Antibody Fv variants against an ArsR family transcriptional regulator

The target is an ArsR family transcriptional regulator from Alphaproteobacteria: MMPLDLLRENSEAMANRLRILSHPDRLLMLCRMSDEEVTVGELVELTGMSQSAVSQHLAKFRDMGLVTVRPDAQTRYYKLVDNDVRQIILALWEICQAGMSGAPDSCASA

The starting Fv, numbered sequentially along VH and along VL: VH: QITLKESGPTLVKPTQTLTLTCTFSGFSLATGNALVSWIRQPPGKALEWLALILTLGTVWNNPSLKSRLTVTKDTSKNQVVLTMTNMDPVDTATYYCARNHYIVGFVWWGQGTLVTVSS VL: DIQMTQSPSSLSTSVGDRVTITCRASQGISKRLAWYQQKPGKAPKLLIYEASKLRSGVASRFSGSGSGTDFTFTISSLQPEDVATYFCQQDYYNSFTFGQGTKLEIK

Predicted structure:
């Protein structure tokens, strides 16, 4: 159990992460970048957003330290590196897949 | 680099119980959580999904094999274990462990291990 | 249980040719379909998910289309390294069923 001051401090940081995840396209992008590197082109295909919109979200994720980029020739690969966001996504995915008999796949469903 | 490796016997007699172990490297099951499936492929035939163990330990089984399968996770050993009872020559196959990506599919595969069921 | 039927079961064609493989589901699965490549003695490699989405790092000559029950996998210009078995897999509704595969060879 955290002391009250630590809980208050951690709750703000966690609330900021939840705000990032509360957008359908951002949630889908961060889901896809979990555990595997992905290109901007794939994220465009996945979300149906413009390349400029995807790039704006990626810039925000980078500024927050949530993702890293690895350049490889003319291609850039993105991956989620924030463990707190990863664990939240895992929990959400598990709830959608395991906790509801007959429930549809949530993270990948349109 | 995250890798999976299957281990266990390569020869099993009919009626015996098969136990296969999938060992993770470069990744901690205890802290990282993962979705792990067992999939088999008889020589020259289609892949057949056997079971999926979810991050919280719930197991989904192929309904046609459910009574024969047990899947457990041992996070202290970084392993997922498949047990399959009452083996028969028709169960001869290459057995794979695979890790599911949340929205893509079976992305990470072990190299597979051939299990032959014969007298 | 959802059955996946592939066509053709084997195909022999020339480098540079367009290759088309089809997969039919026994009931509607929306776009919950993936395509895999498997070379002899190797584990499968996932190429396409959600019927049409190309996984990062997969060559652009591979593509997929379809929804519901009928799905198509295409190699726009066959390359020598594409010799493999290709198969579909559905993940609709908490089950996983694979097609029987299409063995692709070069003449």
């Amino acid at each position: 159990m955290m002391p009250l001051d630590l809980l208050r401090e951690n709750s703000e940081a966690m609330a900021n992460r939840l705000r990032i995840l509360s957008h359908p396209d951002r949630l889908l992008m961060l889901c896809r970048m979990s555990d595997e590197e992905v290109t901007v082109g794939e994220l465009v295909e996945l979300t149906g957003m413009s390349q400029s919109a995807v790039s704006q979200h990626l810039a925000k994720f980078r500024d927050m330290g949530l993702v890293t980029v690895r350049p490889d020739a003319q291609t850039r690969y993105y991956k989620l590196v924030d463990n707190d966001v990863r664990q939240i996504i895992l929990a959400l995915w598990e709830i959608c897949q395991a906790g509801m008999s007959g429930a549809p796949d949530s993270c990948a469903s349109a | 680099q995250i890798t999976l490796k299957e281990s266990g016997p390569t020869l099993v007699k009919p009626t015996q119980t098969l136990t296969l172990t999938c060992t993770f490297s470069g990744f901690s099951l205890a802290t990282g959580n993962a979705l792990v499936s067992w999939i088999r492929q008889p020589p020259g035939k289609a892949l057949e999904w056997l079971a999926l163990i979810l991050t919280l330990g719930t197991v989904w089984n192929n309904p046609s094999l459910k009574s024969r399968l047990t899947v457990t996770k041992d996070t202290s050993k970084n392993q997922v274990v498949l047990t399959m009872t009452n083996m028969d020559p028709v169960d001869t196959a290459t057995y794979y462990c695979a890790r599911n990506h949340y929205i893509v599919g079976f992305v990470w595969w072990g190299q597979g291990t051939l299990v032959t069921v014969s007298s | 249980d959802i059955q996946m039927t592939q066509s053709p079961s084997s195909l022999s064609t020339s480098v540079g040719d367009r290759v088309t493989i089809t997969c039919r589901a026994s009931q509607g699965i929306s776009k919950r379909l993936a395509w895999y490549q498997q070379k002899p003695g190797k584990a499968p490699k996932l190429l396409i998910y959600e019927a049409s989405k190309l996984r990062s790092g997969v060559a652009s000559r591979f593509s997929g289309s379809g929804s519901g029950t009928d799905f198509t996998f295409t190699i726009s210009s066959l390359q020598p390294e594409d010799v493999a078995t290709y198969f579909c897999q559905q993940d609709y509704y908490n089950s996983f069923t694979f097609g029987q595969g299409t063995k692709l060879e070069i003449k």

All structures and binding effects here are computed rather than measured, and may be mistaken.

1. The first mutation is VH V104I, in CDR-H3, where the valine rests against target R32. The binder bearing V104I is predicted to engage the target far less tightly than its parent, the starting design, which is kept. The variant cannot be placed reliably on the target, so its contacts are unknown. Isoleucine is only one carbon larger, which suggests that this site has little spare room.

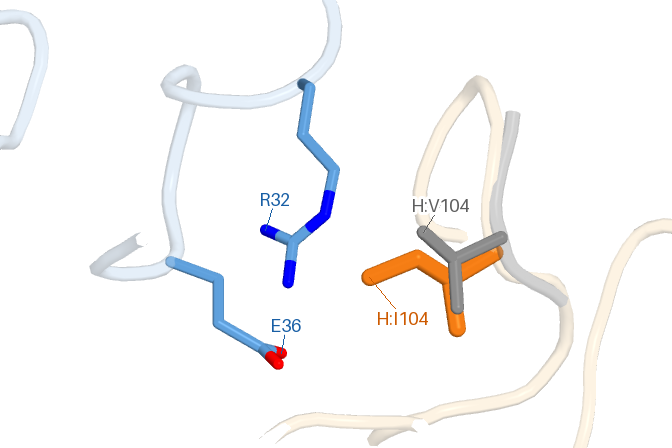
VH V104I near target R32 and E36, with the old side chain gray, the new one orange and the target residues blue. Here and below, any dashes link polar atoms that lie close in one sampled model; only those that persist from model to model count as bonds in the text.

2. VH G32Q adds a side chain to a CDR-H1 glycine whose backbone hydrogen-bonds to target R86. The variant's affinity is estimated to be higher than the parent's, and it becomes the new parent. The backbone of VH Q32 bonds to target Q87 as well as R86. Elsewhere, the VH T31 backbone bonds to target N83, VH F27 meets target R86, and VH W60 meets target W93. Because the new hydrogen bonds use the backbone, glutamine probably helps by shaping the loop.

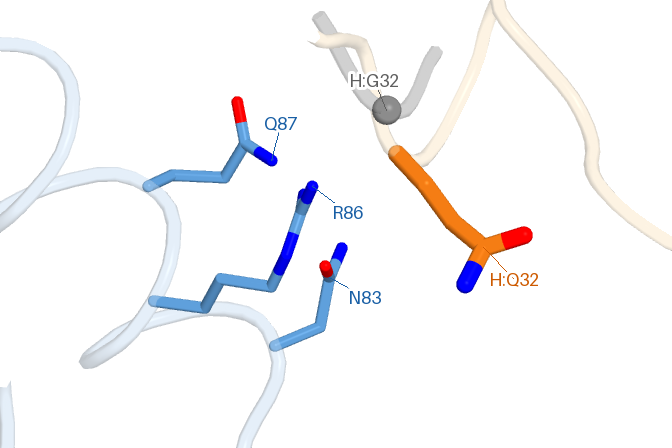
VH G32Q with target N83, R86 and Q87.

3. VH V107M lengthens a CDR-H3 residue that only grazes target E36. In predicted binding, the advantage goes to the parent by a wide margin. Methionine packs against target E36, but VH W108 loses its own contact there, and VL Y49 loses its hydrogen bond and packing with target E42. The longer side chain may gain its contact by displacing its neighbors.

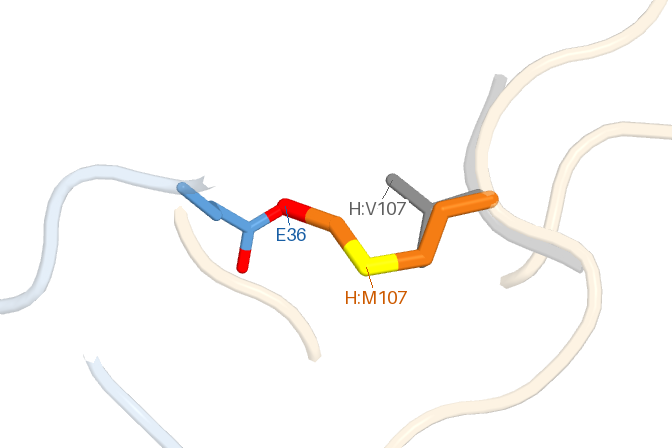
VH V107M with target E36.

4. The next step is VH L56R+W108Y. The backbone of VH L56, in CDR-H2, hydrogen-bonds to target E94, while VH W108 lies against target D35 and E36. For this variant, the interface is predicted to bind far worse, and the parent stays. No dependable bound structure emerges to explain why. The smaller ring may cover the acidic loop poorly, or arginine may not fit, but neither mutation is tested alone.

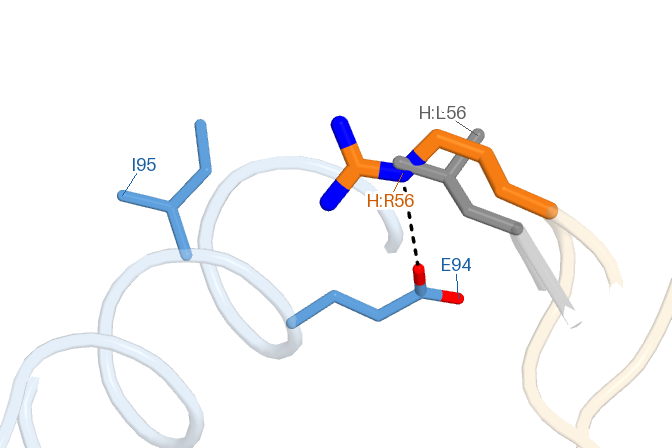
VH L56R with target E94 and I95.

5. VH N100F puts an aromatic ring at a CDR-H3 position that has no consistent contact with the target. The binder bearing N100F is expected to engage the target about as tightly as the parent, which is retained. Phenylalanine packs against target W93. However, VH Y102 gives up its contact with target S34 and its backbone bond to target W93, and VH I103 leaves target L46. The gain and the losses plausibly cancel.

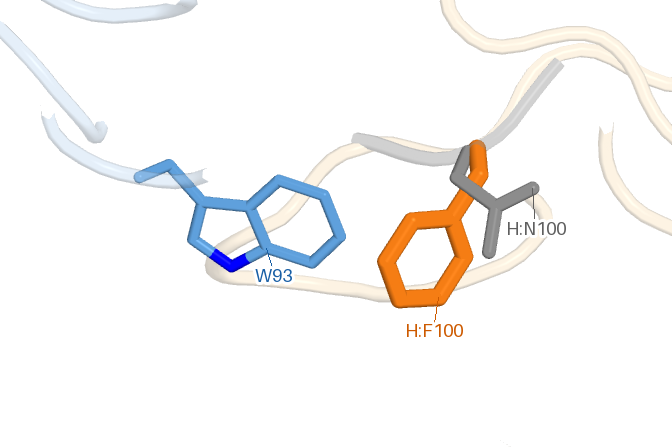
VH N100F with target W93.

6. VH N100F+Y102I pairs the same mutation with replacement of a tyrosine that touches target C31, S34, I89, L90 and W93. This variant's affinity is estimated to be higher than the parent's, and both mutations are carried forward. VH I102 keeps the contacts with target C31, L90 and W93, including the backbone bond to W93, while VH F100 packs against that tryptophan too. VH L35 also reaches target E94, though some contacts lapse, such as that of VH F27 with target R86. Since N100F alone ties, Y102I makes the difference in this background, perhaps by leaving room for the new ring.

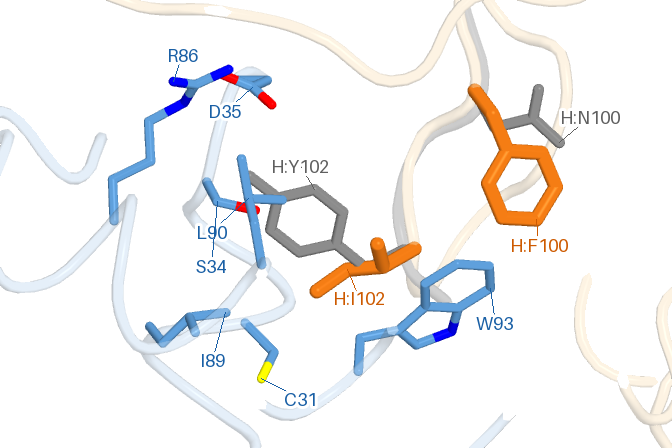
VH N100F+Y102I with target residues including C31, S34, I89, L90 and W93.

7. VH L35V+L54W shrinks a CDR-H1 leucine touching target W93 and E94, and enlarges a CDR-H2 leucine touching target E94. Against the parent, predicted binding is a tie, and neither mutation is kept. Valine only brushes target L90, while tryptophan takes over the packing against target W93 and E94. VH L56 gains contact with target A91 and I95, but VH T55 loses its side-chain bond to target E94. The pair seems to redistribute contacts with no net benefit.

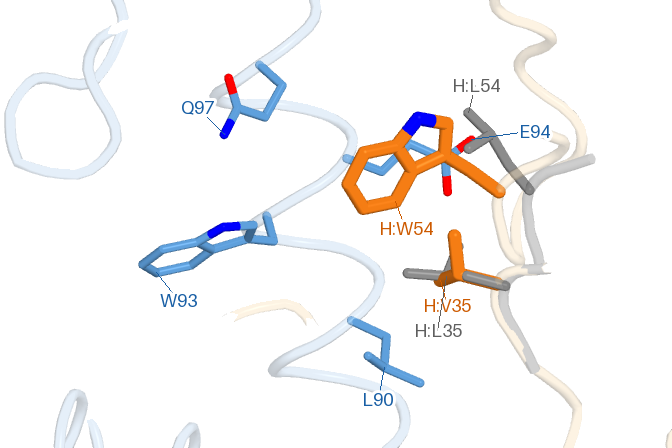
VH L35V+L54W with target L90, W93, E94 and Q97.

8. VH L56Y+R99H replaces a leucine that now hardly reaches target E94, and a CDR-H3 arginine that forms a salt bridge with target D35 close to the positive target R86. For this variant, the modelled interface binds about the same, so the parent stays. Tyrosine contacts target A91, and histidine hydrogen-bonds to target D35. Less repulsion from target R86, or the added packing, may compensate for the lost salt bridge.

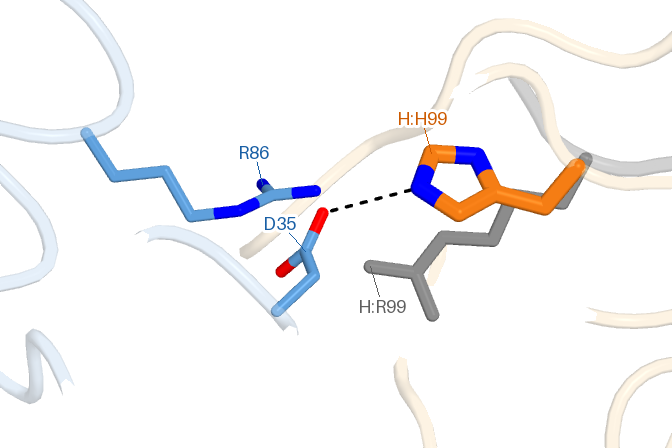
VH R99H with target D35 and R86.

9. VH Q32L+T55S changes the glutamine whose backbone bonds to target R86 and Q87, and a CDR-H2 threonine that packs against target L90 and E94 and hydrogen-bonds to the latter. The binder bearing this pair is predicted to engage the target less tightly than the parent, and is set aside. Serine preserves the hydrogen bonds but loses the packing, probably for lack of threonine's methyl group. In CDR-H1, VH L32 misses target Q87, and VH T31 and N33 lose their backbone bonds to target N83 and R86, respectively. Either mutation could be responsible for the decline.

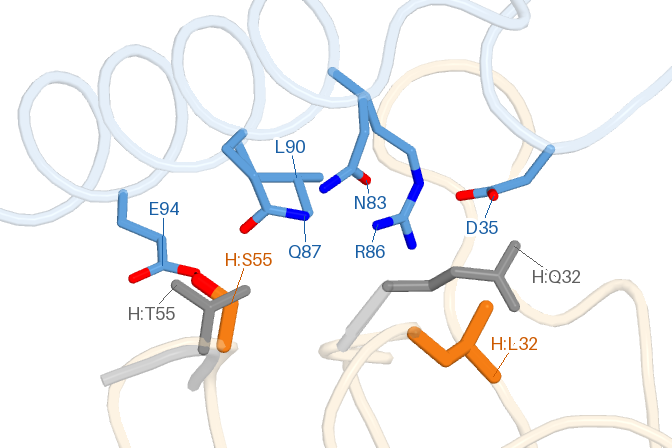
VH Q32L+T55S with target residues including N83, R86, Q87, L90 and E94.

10. VH Q32A changes only that glutamine, with its backbone bonds to target R86 and Q87. The variant's affinity is estimated to be lower than the parent's, so glutamine remains. Alanine keeps the bond to target R86 but not to Q87, and VH L35 parts from target E94. Glycine, leucine and alanine all lack the bond to target Q87, supporting the idea that glutamine favors a loop shape that allows it.

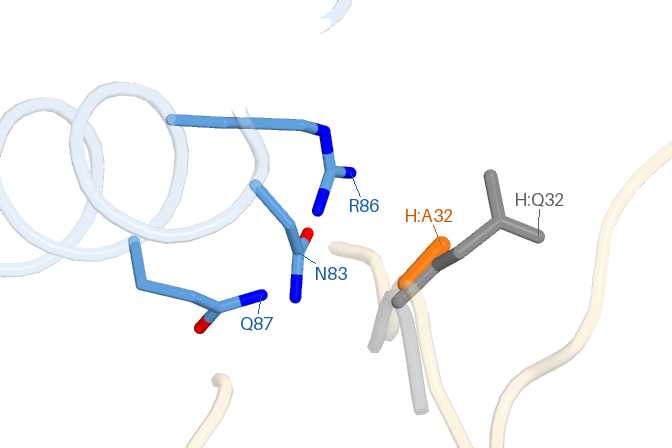
VH Q32A with target N83, R86 and Q87.

11. VH R99S+I103D replaces the arginine paired with target D35 and an isoleucine lying against target C31 and R32. In computed binding, the parent holds a large advantage and is kept. The variant has no trustworthy placement on the target. Removing a salt bridge and putting a carboxylate into a packing site could both be costly, especially near the target's acidic loop, but their effects cannot be separated.

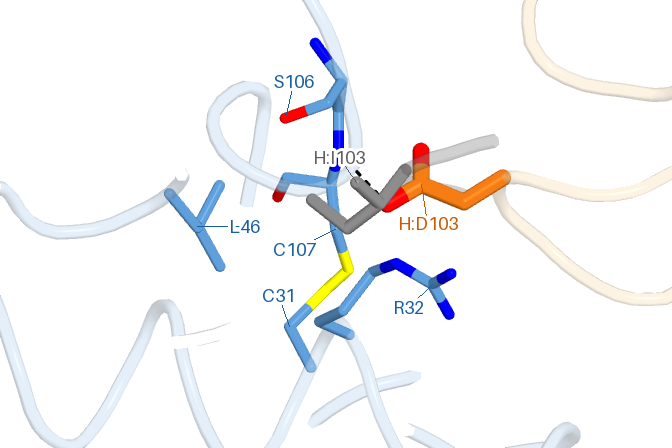
VH I103D with target residues including C31, R32 and L46.

12. VH L56T + VL Y93G alters both chains. The leucine skims target E94, and the tyrosine, in CDR-L3, bonds through its backbone to target Q97. For this variant, the interface is predicted to bind better, and it becomes the parent. Threonine remains marginal to the interface, glycine keeps the backbone bond, and VL Y92 now packs against target M100. Glycine may let CDR-L3 settle closer, although the gain cannot be assigned to either mutation.

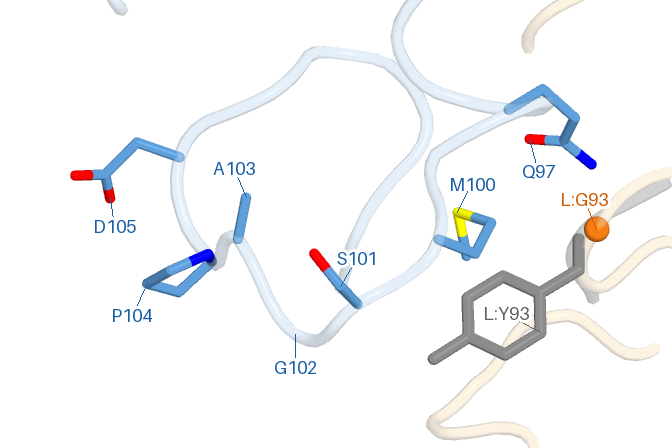
VL Y93G with target Q97 and the stretch from M100 to D105.

13. VH L35Y + VL G93L enlarges the leucine against target W93 and E94, and the glycine bonded to target Q97. The binder bearing both is expected to engage the target less tightly than the parent, which stays. Tyrosine packs against target L90, W93 and E94 and hydrogen-bonds to E94 and the L90 backbone, while VL L93 keeps the bond to target Q97. Yet CDR-H1 loses its backbone bonds to target N83 and Q87, and VH T55 leaves target L90. The added bulk may push neighboring loops out of place.

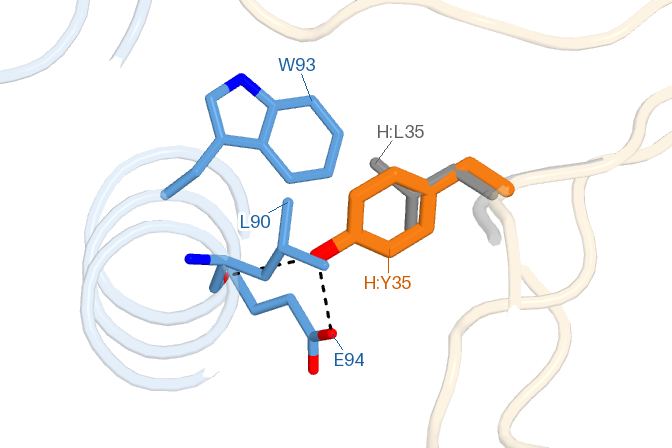
VH L35Y with target L90, W93 and E94.

14. VH R99K+I102W exchanges the arginine at target D35 and the isoleucine against target C31, L90 and W93. The variant's affinity is estimated to be lower than the parent's, and both mutations are dropped. Lysine retains the salt bridge but no longer packs against target D35, while tryptophan extends to target S34, R86 and I89. These broader contacts do not explain the result, though crowding by the ring or looser packing by lysine is possible.

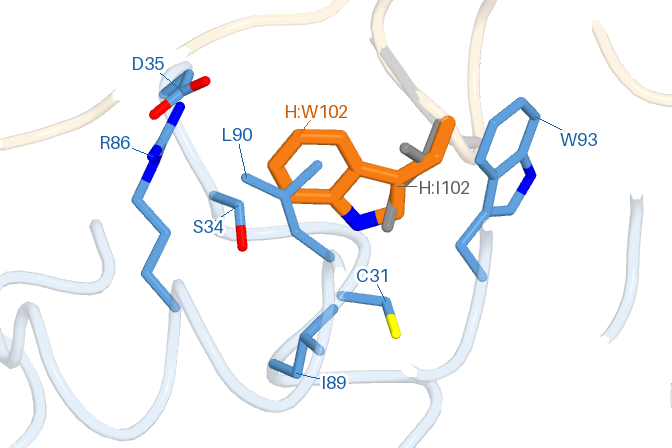
VH I102W with target residues including C31, S34, R86, I89, L90 and W93.

15. VL D91N neutralizes a CDR-L3 aspartate whose backbone hydrogen-bonds to target Q97. Between variant and parent, predicted binding is a tie, and the parent is kept. Asparagine makes the same bond, and VL R32 gains contact with target M100. The charge probably matters little because this position acts through its backbone.

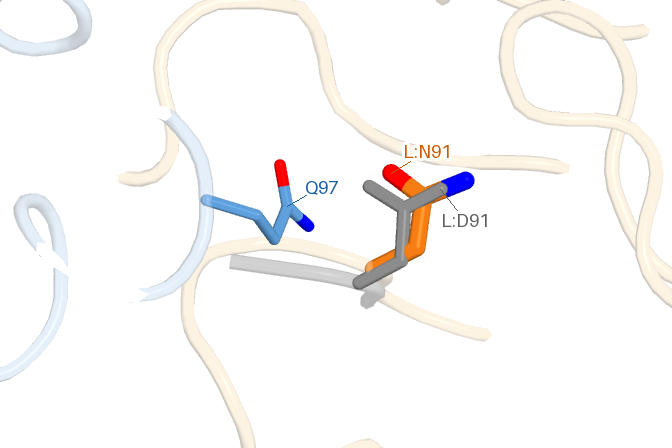
VL D91N with target Q97.

The best design overall is that of step 12, carrying VH G32Q+L56T+N100F+Y102I and VL Y93G. It is predicted to bind far better than the start, and its interface is modelled with confidence.

Its sequence: VH: QITLKESGPTLVKPTQTLTLTCTFSGFSLATQNALVSWIRQPPGKALEWLALILTTGTVWNNPSLKSRLTVTKDTSKNQVVLTMTNMDPVDTATYYCARFHIIVGFVWWGQGTLVTVSS VL: DIQMTQSPSSLSTSVGDRVTITCRASQGISKRLAWYQQKPGKAPKLLIYEASKLRSGVASRFSGSGSGTDFTFTISSLQPEDVATYFCQQDYGNSFTFGQGTKLEIK

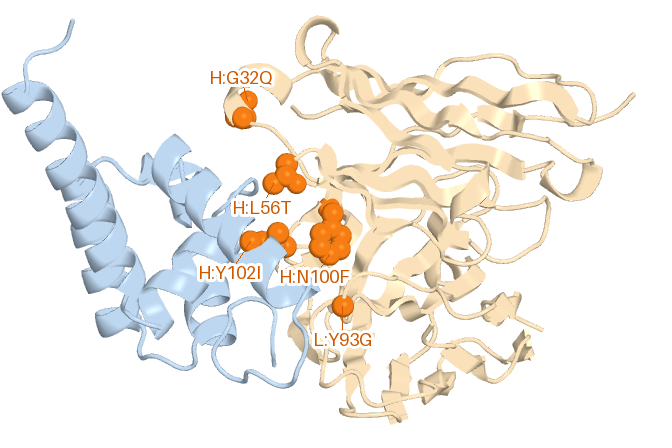
The whole final complex, with the target pale blue, the binder pale orange and the side chains that differ from the start as orange spheres.

The predictions favor a binder that fits hydrophobic side chains around target C31, L90 and W93, with a compact isoleucine at VH 102 accompanying phenylalanine at VH 100, and VH L35 and W60 also meeting target W93. Polar contacts run along the same target helix. Glutamine is preferred at VH 32, where the CDR-H1 backbone bonds to target N83, R86 and Q87, and threonine at VH 55 offers target E94 both packing and hydrogen bonds. CDR-L3 holds target Q97 through its backbone, so glycine suffices at VL 93, and either aspartate or asparagine at VL 91.

Around target R32 to E36, the favored design retains VH H101 for hydrogen bonds to the target backbone, aliphatic VH I103 and V104 against target R32, and VH R99 and W108 at target D35. Histidine at VH 99 is tolerated alongside VH L56Y.

The predictions argue against enlarging VH V104 or V107 and against trimming VH Q32. They also disfavor variants with aspartate at VH 103, tyrosine at VH 35 or 108, or tryptophan at VH 102, although each of these is seen only with a second mutation. Across the series, extra contacts from a larger side chain often bring no predicted gain when its neighbors lose theirs.